# Nanobody side chains at the surface of a DUF433 protein

The target is a bacterial DUF433 domain-containing protein.

Target sequence: MVASIDIGTLITRDPKLHSGRPIIAGTGTSVGRIAALYKQGYSAEEIAADKPHLTLVQIYAALTYYHANQAEIDTDLAEEQAAYEELAALHYSKQHQQ

Starting nanobody, numbered sequentially like the target: EVQLVESGGGVVQPGGSLRLSCAASGSISDDLVSAWYRQAPGKQRELVALISALGKTDSADSVKGRFTISRVNAKDTVYLQMNSLRPEDTALYYCYMLEPGRGGNIEYWGQGTLVTVSS

Predicted structure:
Amino acid sequence: MVASIDIGTLITRDPKLHSGRPIIAGTGTSVGRIAALYKQGYSAEEIAADKPHLTLVQIYAALTYYHANQAEIDTDLAEEQAAYEELAALHYSKQHQQ
Amino acid sequence: EVQLVESGGGVVQPGGSLRLSCAASGSISDDLVSAWYRQAPGKQRELVALISALGKTDSADSVKGRFTISRVNAKDTVYLQMNSLRPEDTALYYCYMLEPGRGGNIEYWGQGTLVTVSS
């Protein structure tokens, strides 16, 4: 007997991972990571090729969640980018002191 | 809970090479913004190299062209390849990872691995 996949279970949250941001169930990969690659122009198939631990079904589930919840995920991505930029700015500031 | 463990430090002659490794243990998550810092005796801790969650890298001018930060896919392991080492590179090297969070970022620090460059 082959059971249908309940696609509602493919995206979940774990408070121990990414401060409870949405993730692909059974992995540590966030929806935001998949969304970021998609927004750079990568197809789901290209993402799957780069991430062999993920299935195409999992990637499409993350993209579906992103499109349904764009404001949430875009906020998460902006916070990640801001944290990177803050570290980079501190690095450049220290390099140019003296 | 994520724990960072550095390895690969040691004693090397000027002009030599070392590769530092940083392995994250505990719950495996996405590639995090990661970095290597160093602290020489009597000096402030400084950023050496930085890698973004999507793999963009940057490094301090003092090590540019000599040190390369990298990450291995499918694992949250970060490397620092150090070439053309100089006595001034002698320091305790720390792995750092940053997990963005609502209400504040979570920072993870390793205990450090000692690199000594001496003639």

Every structure and outcome here is a computer prediction, and none has been confirmed by experiment.

## CDR2, CDR3 and the helix around target Tyr84

The first trial combines V33I, K56Q and P100R, and the variant is predicted to bind better than the start. The longer Ile33 keeps valine's contact with target Tyr84 and also reaches Ala83. Gln56 hydrogen-bonds to target Gln81 and Tyr84, where lysine only grazed Tyr84. Arg100 trades proline's packing on target Glu80 for Glu79 and Ala83, adding a salt bridge to Glu86. Any of these could contribute, and all three enter the incumbent, the best design so far.

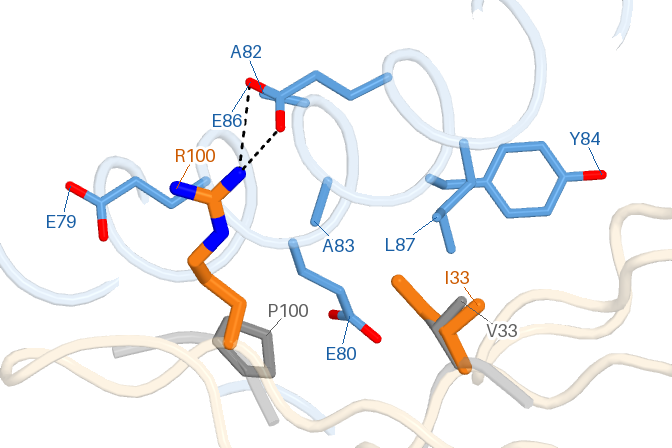
P100R and V33I near target Glu79, Ala83, Tyr84 and Glu86, with old side chains gray, new ones orange and target residues blue. Only one of the repeated predictions is pictured each time, with dashes for its possible hydrogen bonds; the description keeps to bonds found in a majority of the models.

The next trial tests Q56K, and the predicted outcome is a loss. Lysine retains a backbone hydrogen bond with target Tyr84 but gives up the packing there and the bond to Gln81. A neutral amide apparently suits this site better, so Gln56 stays.

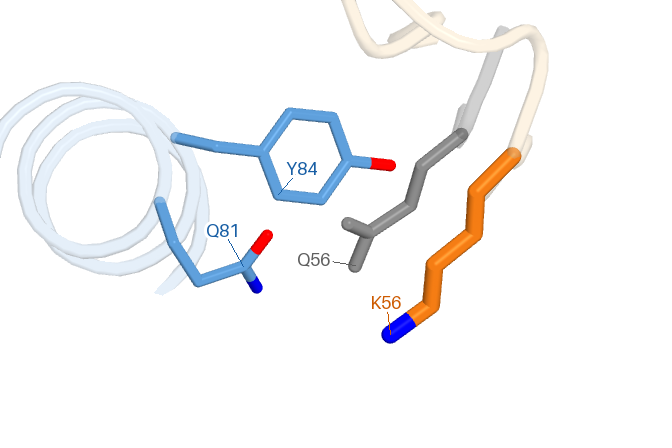
Q56K beside target Gln81 and Tyr84.

What S52T, L54M, Q56L and R100P do together is sharply reduce predicted binding. No reliable pose emerges. Leucine cannot make the side-chain hydrogen bonds of Gln56, and proline cannot pair with target Glu86, but the blame cannot be divided among the four replacements.

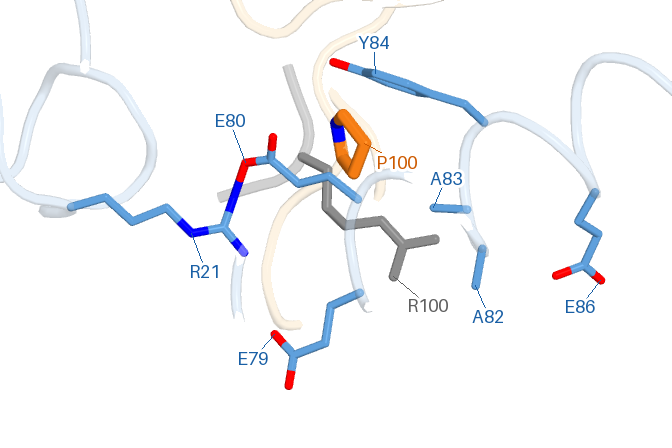
R100P with target Arg21, Glu79, Glu80 and Glu86.

Benchmarked against the incumbent, a variant with L50Y, L98F and G101L ranks far lower for predicted binding. Its placement is uncertain. In the incumbent, Leu50 lies against target Tyr84, Leu87 and Ala88, Leu98 meets Leu87, and Gly101 skims Ser19. Each replacement adds bulk, so crowding is plausible.

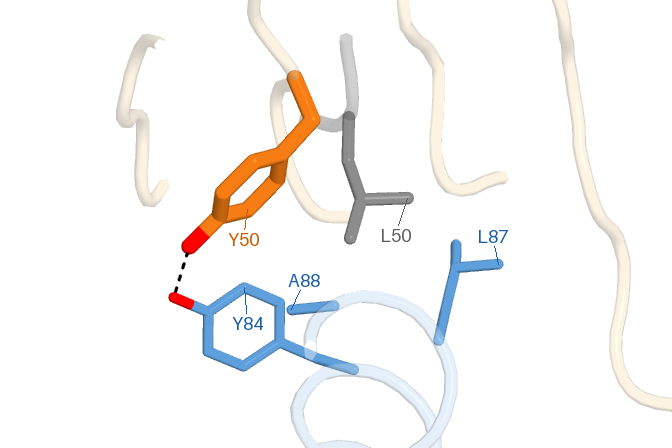
L50Y near target Tyr84, Leu87 and Ala88.

## Binder position 30 and the target loop at Gly28

Following D30N, L50K and T57G, predicted binding is reduced. The pose shifts, and Asn30 lacks aspartate's hydrogen bonds to target Gly28, Thr29 and Arg33, making a backbone bond with His18 instead. Lys50 brings charge to a greasy patch and loses target Ala88. Binder position 57 remains peripheral.

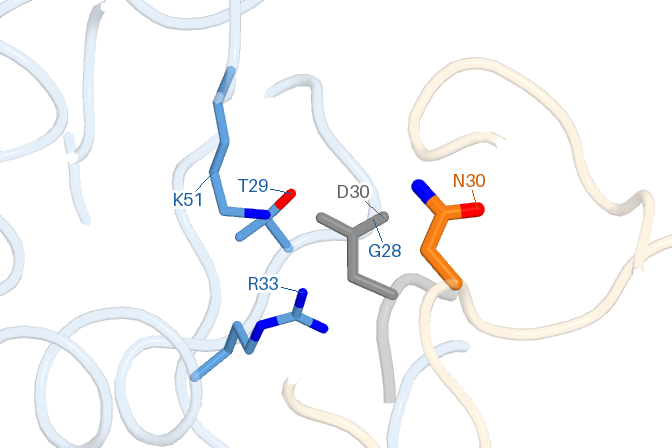
D30N with target Gly28, Thr29, Arg33 and Lys51.

With D30G, T57V and L98F, the interface is expected to bind worse. Gly30 has no lasting hold on the target, while Val57 stays marginal. Phe98 keeps target Leu87 and adds Ala83, so a ring can fit here. Losing the Asp30 hydrogen bonds is a likely cost, though it is not tested alone.

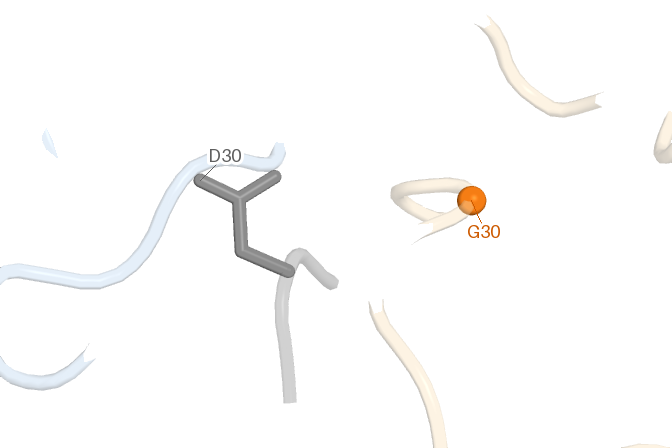
D30G, with the old binder laid onto the new pose and no target residue close enough to draw.

## The CDR3 tip and the Tyr84 contacts

The predicted outcome of R102Y is essentially no change. Arg102 forms salt bridges with target Glu72 and Asp76 but also sits near the positive Arg13. Tyrosine gives up both attraction and repulsion and rests on target Arg21. These effects may cancel, and the incumbent keeps arginine.

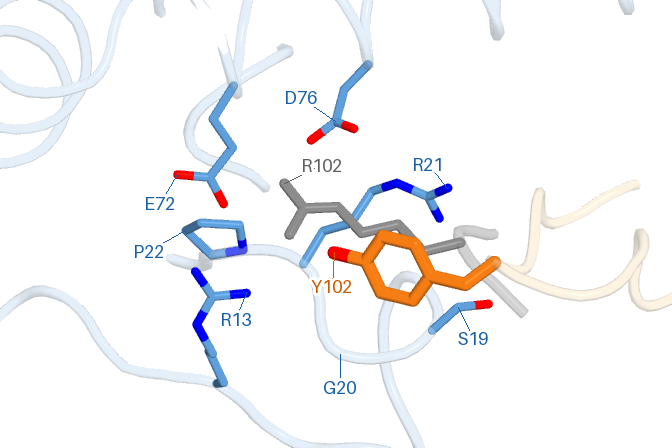
R102Y among target Arg13, Arg21, Glu72 and Asp76.

Making L50W, E99N, G101S and R102W at once cuts predicted binding steeply. The model finds no convincing arrangement. Tryptophan may overfill the space Leu50 occupies, while the other replacements alter a CDR3 stretch that lies against target Ser19. No single cause can be identified.

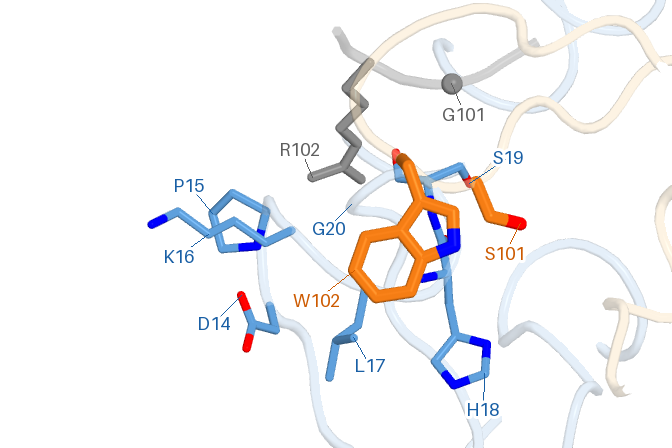
R102W and G101S near target Pro15, His18, Ser19 and Gly20, with the variant laid onto the earlier design's pose.

Compared with the incumbent, S52N ranks lower for predicted binding. Both serine and asparagine touch target Tyr84. Nearby, binder Thr57 gains a backbone bond with Tyr84 while binder Leu54 leaves target Ala36. The larger side chain may nudge CDR2, though the contacts give no clear explanation.

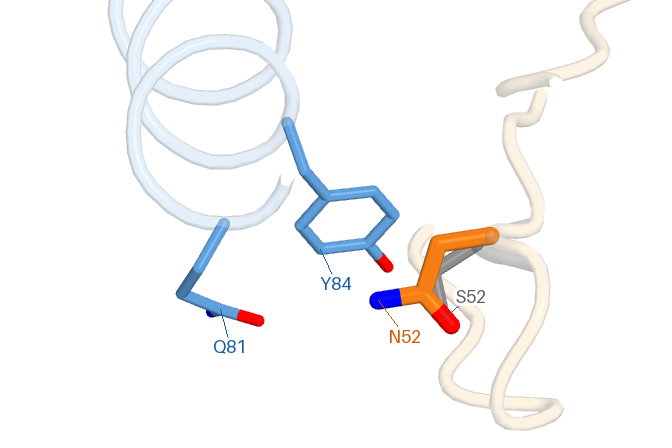
S52N beside target Gln81 and Tyr84.

After G101N, predicted binding is greatly reduced. Yet asparagine packs and hydrogen-bonds with target Ser19, which glycine only brushed, so the direct contacts do not explain the loss. Binder Arg100 now sits near the like-charged target Arg21, and the loop may need a backbone shape that glycine adopts most easily.

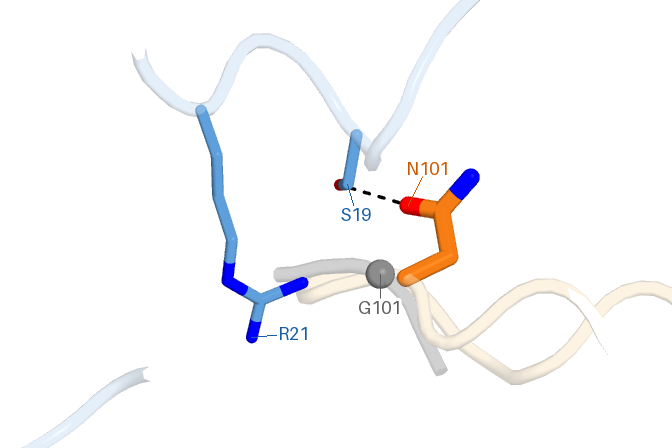
G101N beside target Ser19 and Arg21.

For the E99L variant, the modelled interface binds better. Glutamate hydrogen-bonded to target Ser19, whereas leucine lies against the His18 ring. Binder Ser29 also gains a hydrogen bond to His18, and binder Asp31 settles against target Arg21. A nonpolar side chain may be easier to bury here than a charged one. Leu99 joins the incumbent.

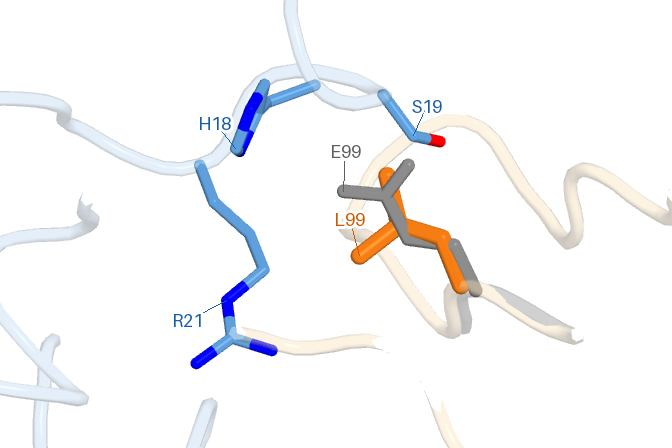
E99L with target His18, Ser19 and Arg21.

## CDR1 and its neighbours

The outcome of D31Y is a large predicted loss. Asp31 forms salt bridges with target Arg21 and Arg33 and a hydrogen bond with Ser30, despite the nearby negative Glu80. Tyrosine yields no dependable pose, which suggests that a bulky neutral ring cannot fill this role.

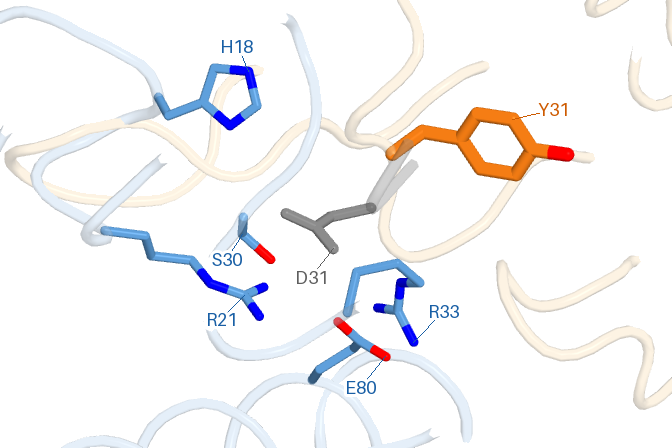
D31Y near target Arg21, Ser30, Arg33 and Glu80, with the variant laid onto the earlier design's pose.

Together, D30A, L50A, G101T and I106E lower predicted binding substantially. The binder shifts. Ala30 lets go of target Gly28 and Thr29, Ala50 keeps Tyr84 but cannot reach Leu87 or Ala88, and Glu106 loses isoleucine's contact with Ser19. Thr101 gains a backbone bond with target Ser19, evidently too little to compensate.

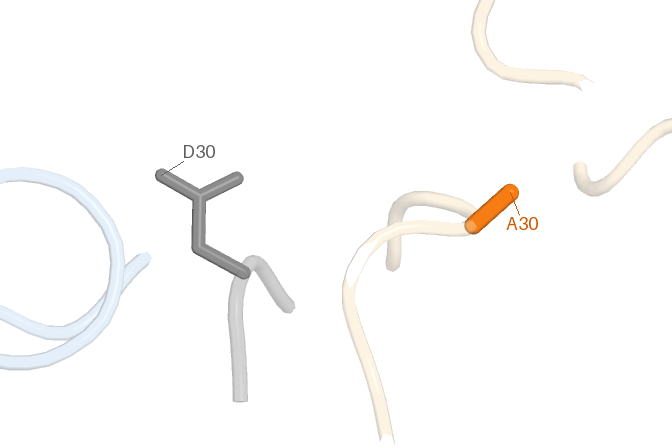
D30A, with the old binder laid onto the new pose and no target residue within drawing distance.

Set against the incumbent, the combination of S29L, D31F, I51T and G101S ranks far lower for predicted binding. No pose can be trusted. Leucine removes the Ser29 hydroxyl beside target His18, and phenylalanine removes the Asp31 charge. Binder positions 31 and 101 have each proved sensitive alone, so either could suffice.

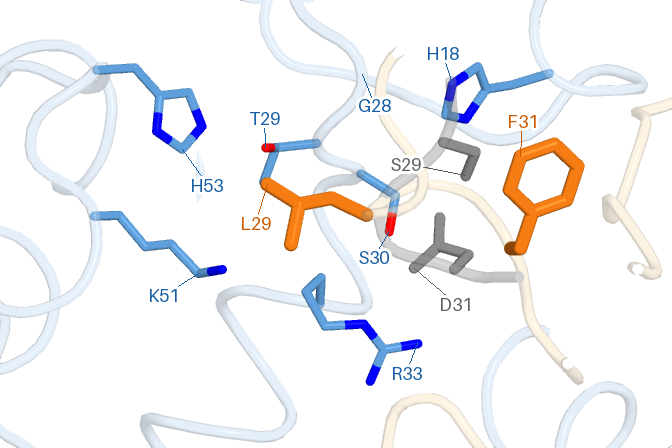
D31F and S29L near target His18, Gly28, Ser30 and Arg33, with the variant laid onto the earlier design's pose.

Following D30Q, D58E and S59I, computed binding is weaker. Gln30 fails to hold target Gly28 and Thr29. Glu58 only grazes target Tyr84, where the shorter aspartate packed and hydrogen-bonded, suggesting that length matters as well as charge. Ile59, like serine, hardly meets target His91.

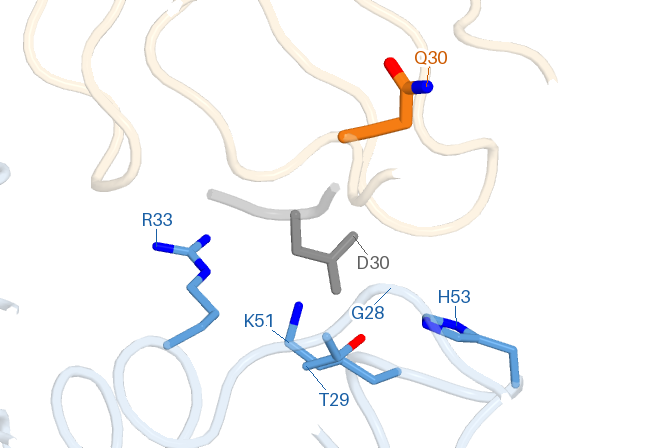
D30Q with target Gly28, Thr29, Lys51 and His53.

The D31N variant is predicted to bind far worse. Asparagine is close to aspartate in size but uncharged, and the salt bridges to target Arg21 and Arg33 give way to a backbone bond with Arg33. Binder Asp30 also rearranges. This near match in shape points to charge as the key property at position 31.

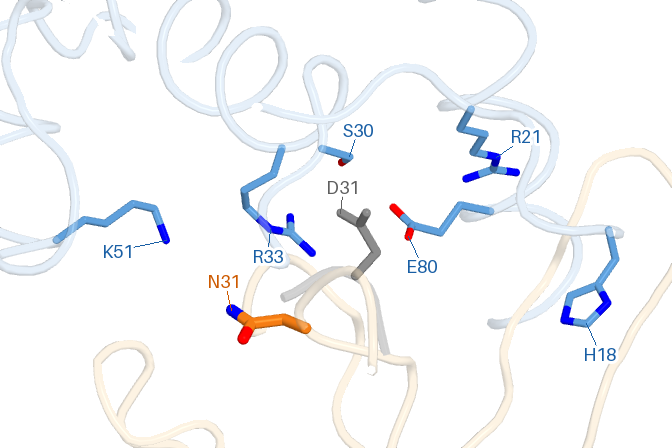
D31N among target Arg21, Ser30, Arg33 and Glu80.

The predicted outcome of D30E, A53P, L54W and G103Y is an improvement. Glu30 preserves the bonds to target Gly28 and Thr29, and its extra length reaches His53 and forms a salt bridge with Lys51. Pro53 presses on target Arg33, which alanine only skimmed. Trp54 leaves target Ala36 to cover Glu80, Gln81 and Tyr84. Tyr103 keeps glycine's backbone bonds with target Ser19 and adds packing on Pro15 and Gly20. All four enter the incumbent, their separate contributions unknown.

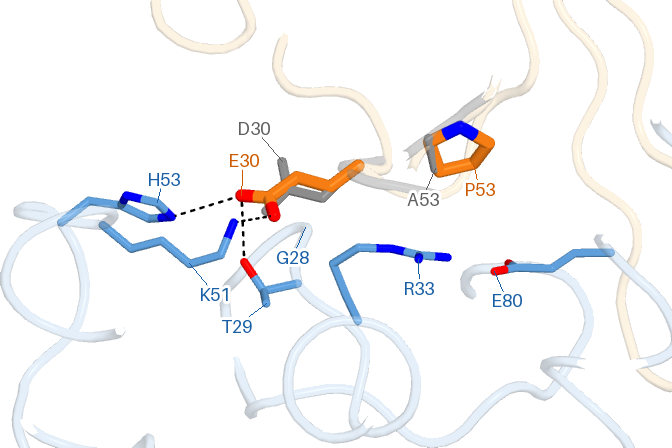
D30E and A53P with target Gly28, Thr29, Arg33, Lys51 and His53.

## The CDR3 arginines

What E30D, P53Q, L98V and R102Y do collectively is reduce predicted binding severely. The pose becomes unreliable. Shorter side chains at binder positions 30 and 98 may fall short of target Lys51 and Leu87, and glutamine lacks proline's rigidity. R102Y was neutral earlier, but may behave differently beside Tyr103.

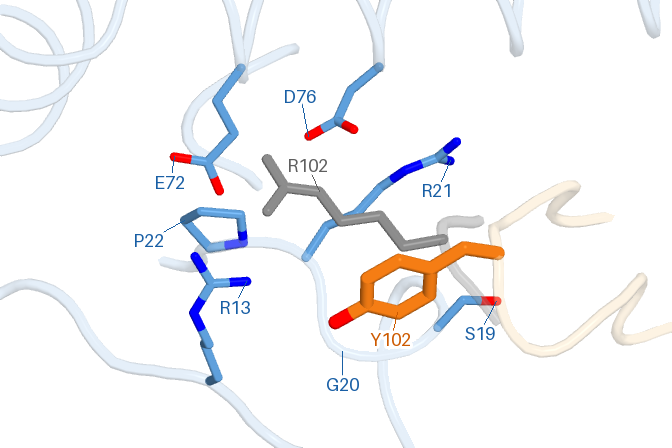
R102Y with target Arg13, Arg21, Glu72 and Asp76.

Relative to the incumbent, R100P ranks lower for predicted binding. Proline still touches target Glu80 and Ala83 and gains a backbone bond with Arg21, but arginine's salt bridges to Glu79 and Glu86 vanish. Binder Asp31 also loses its pairing with target Arg21. Arginine stays, its charge apparently suited to this acidic helix.

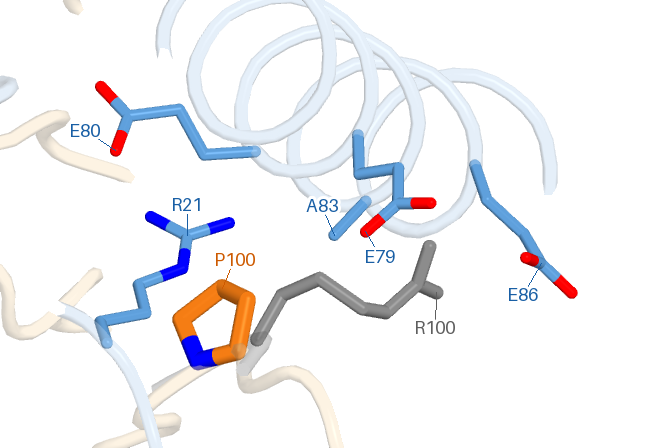
R100P with target Arg21, Glu79, Ala83 and Glu86.

## The whole interface

The best design carries D30E, V33I, A53P, L54W, K56Q, E99L, P100R and G103Y. It has a confidently modelled interface and is predicted to bind far better than the start.

Final nanobody: EVQLVESGGGVVQPGGSLRLSCAASGSISEDLISAWYRQAPGKQRELVALISPWGQTDSADSVKGRFTISRVNAKDTVYLQMNSLRPEDTALYYCYMLLRGRYGNIEYWGQGTLVTVSS

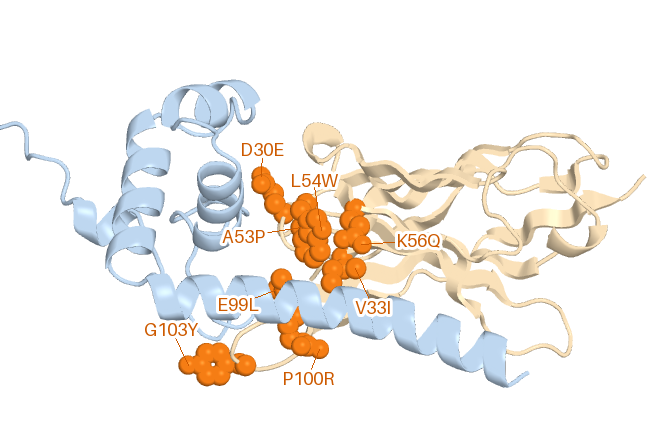
The whole final complex, with the target pale blue, the binder pale orange and side chains that differ from the start as orange spheres.

The predictions favor matched charges. A negative side chain at binder position 31 faces target Arg21 and Arg33, and binder Arg100 answers target Glu79 and Glu86. An acid also appears preferable at binder position 30, where glutamate reaches target Lys51, although the evidence comes from combined replacements. Binder Arg102 pairs with target Glu72 and Asp76 but seems less essential.

They also favor close packing around target Tyr84 and Leu87, supplied by binder Ile33, Leu50, Trp54 and Leu98, alongside a small Ser52, a neutral Gln56 and a short Asp58. Along the target loop from Pro15 to Gly20, the preferred binder has nonpolar Leu99, flexible Gly101 and aromatic Tyr103.

The clearest things to avoid are removing the charge at binder position 31 and giving Gly101 a side chain. Asn52, Lys56 and Pro100 each cost predicted binding, and every combination that replaces Leu50 fares worse.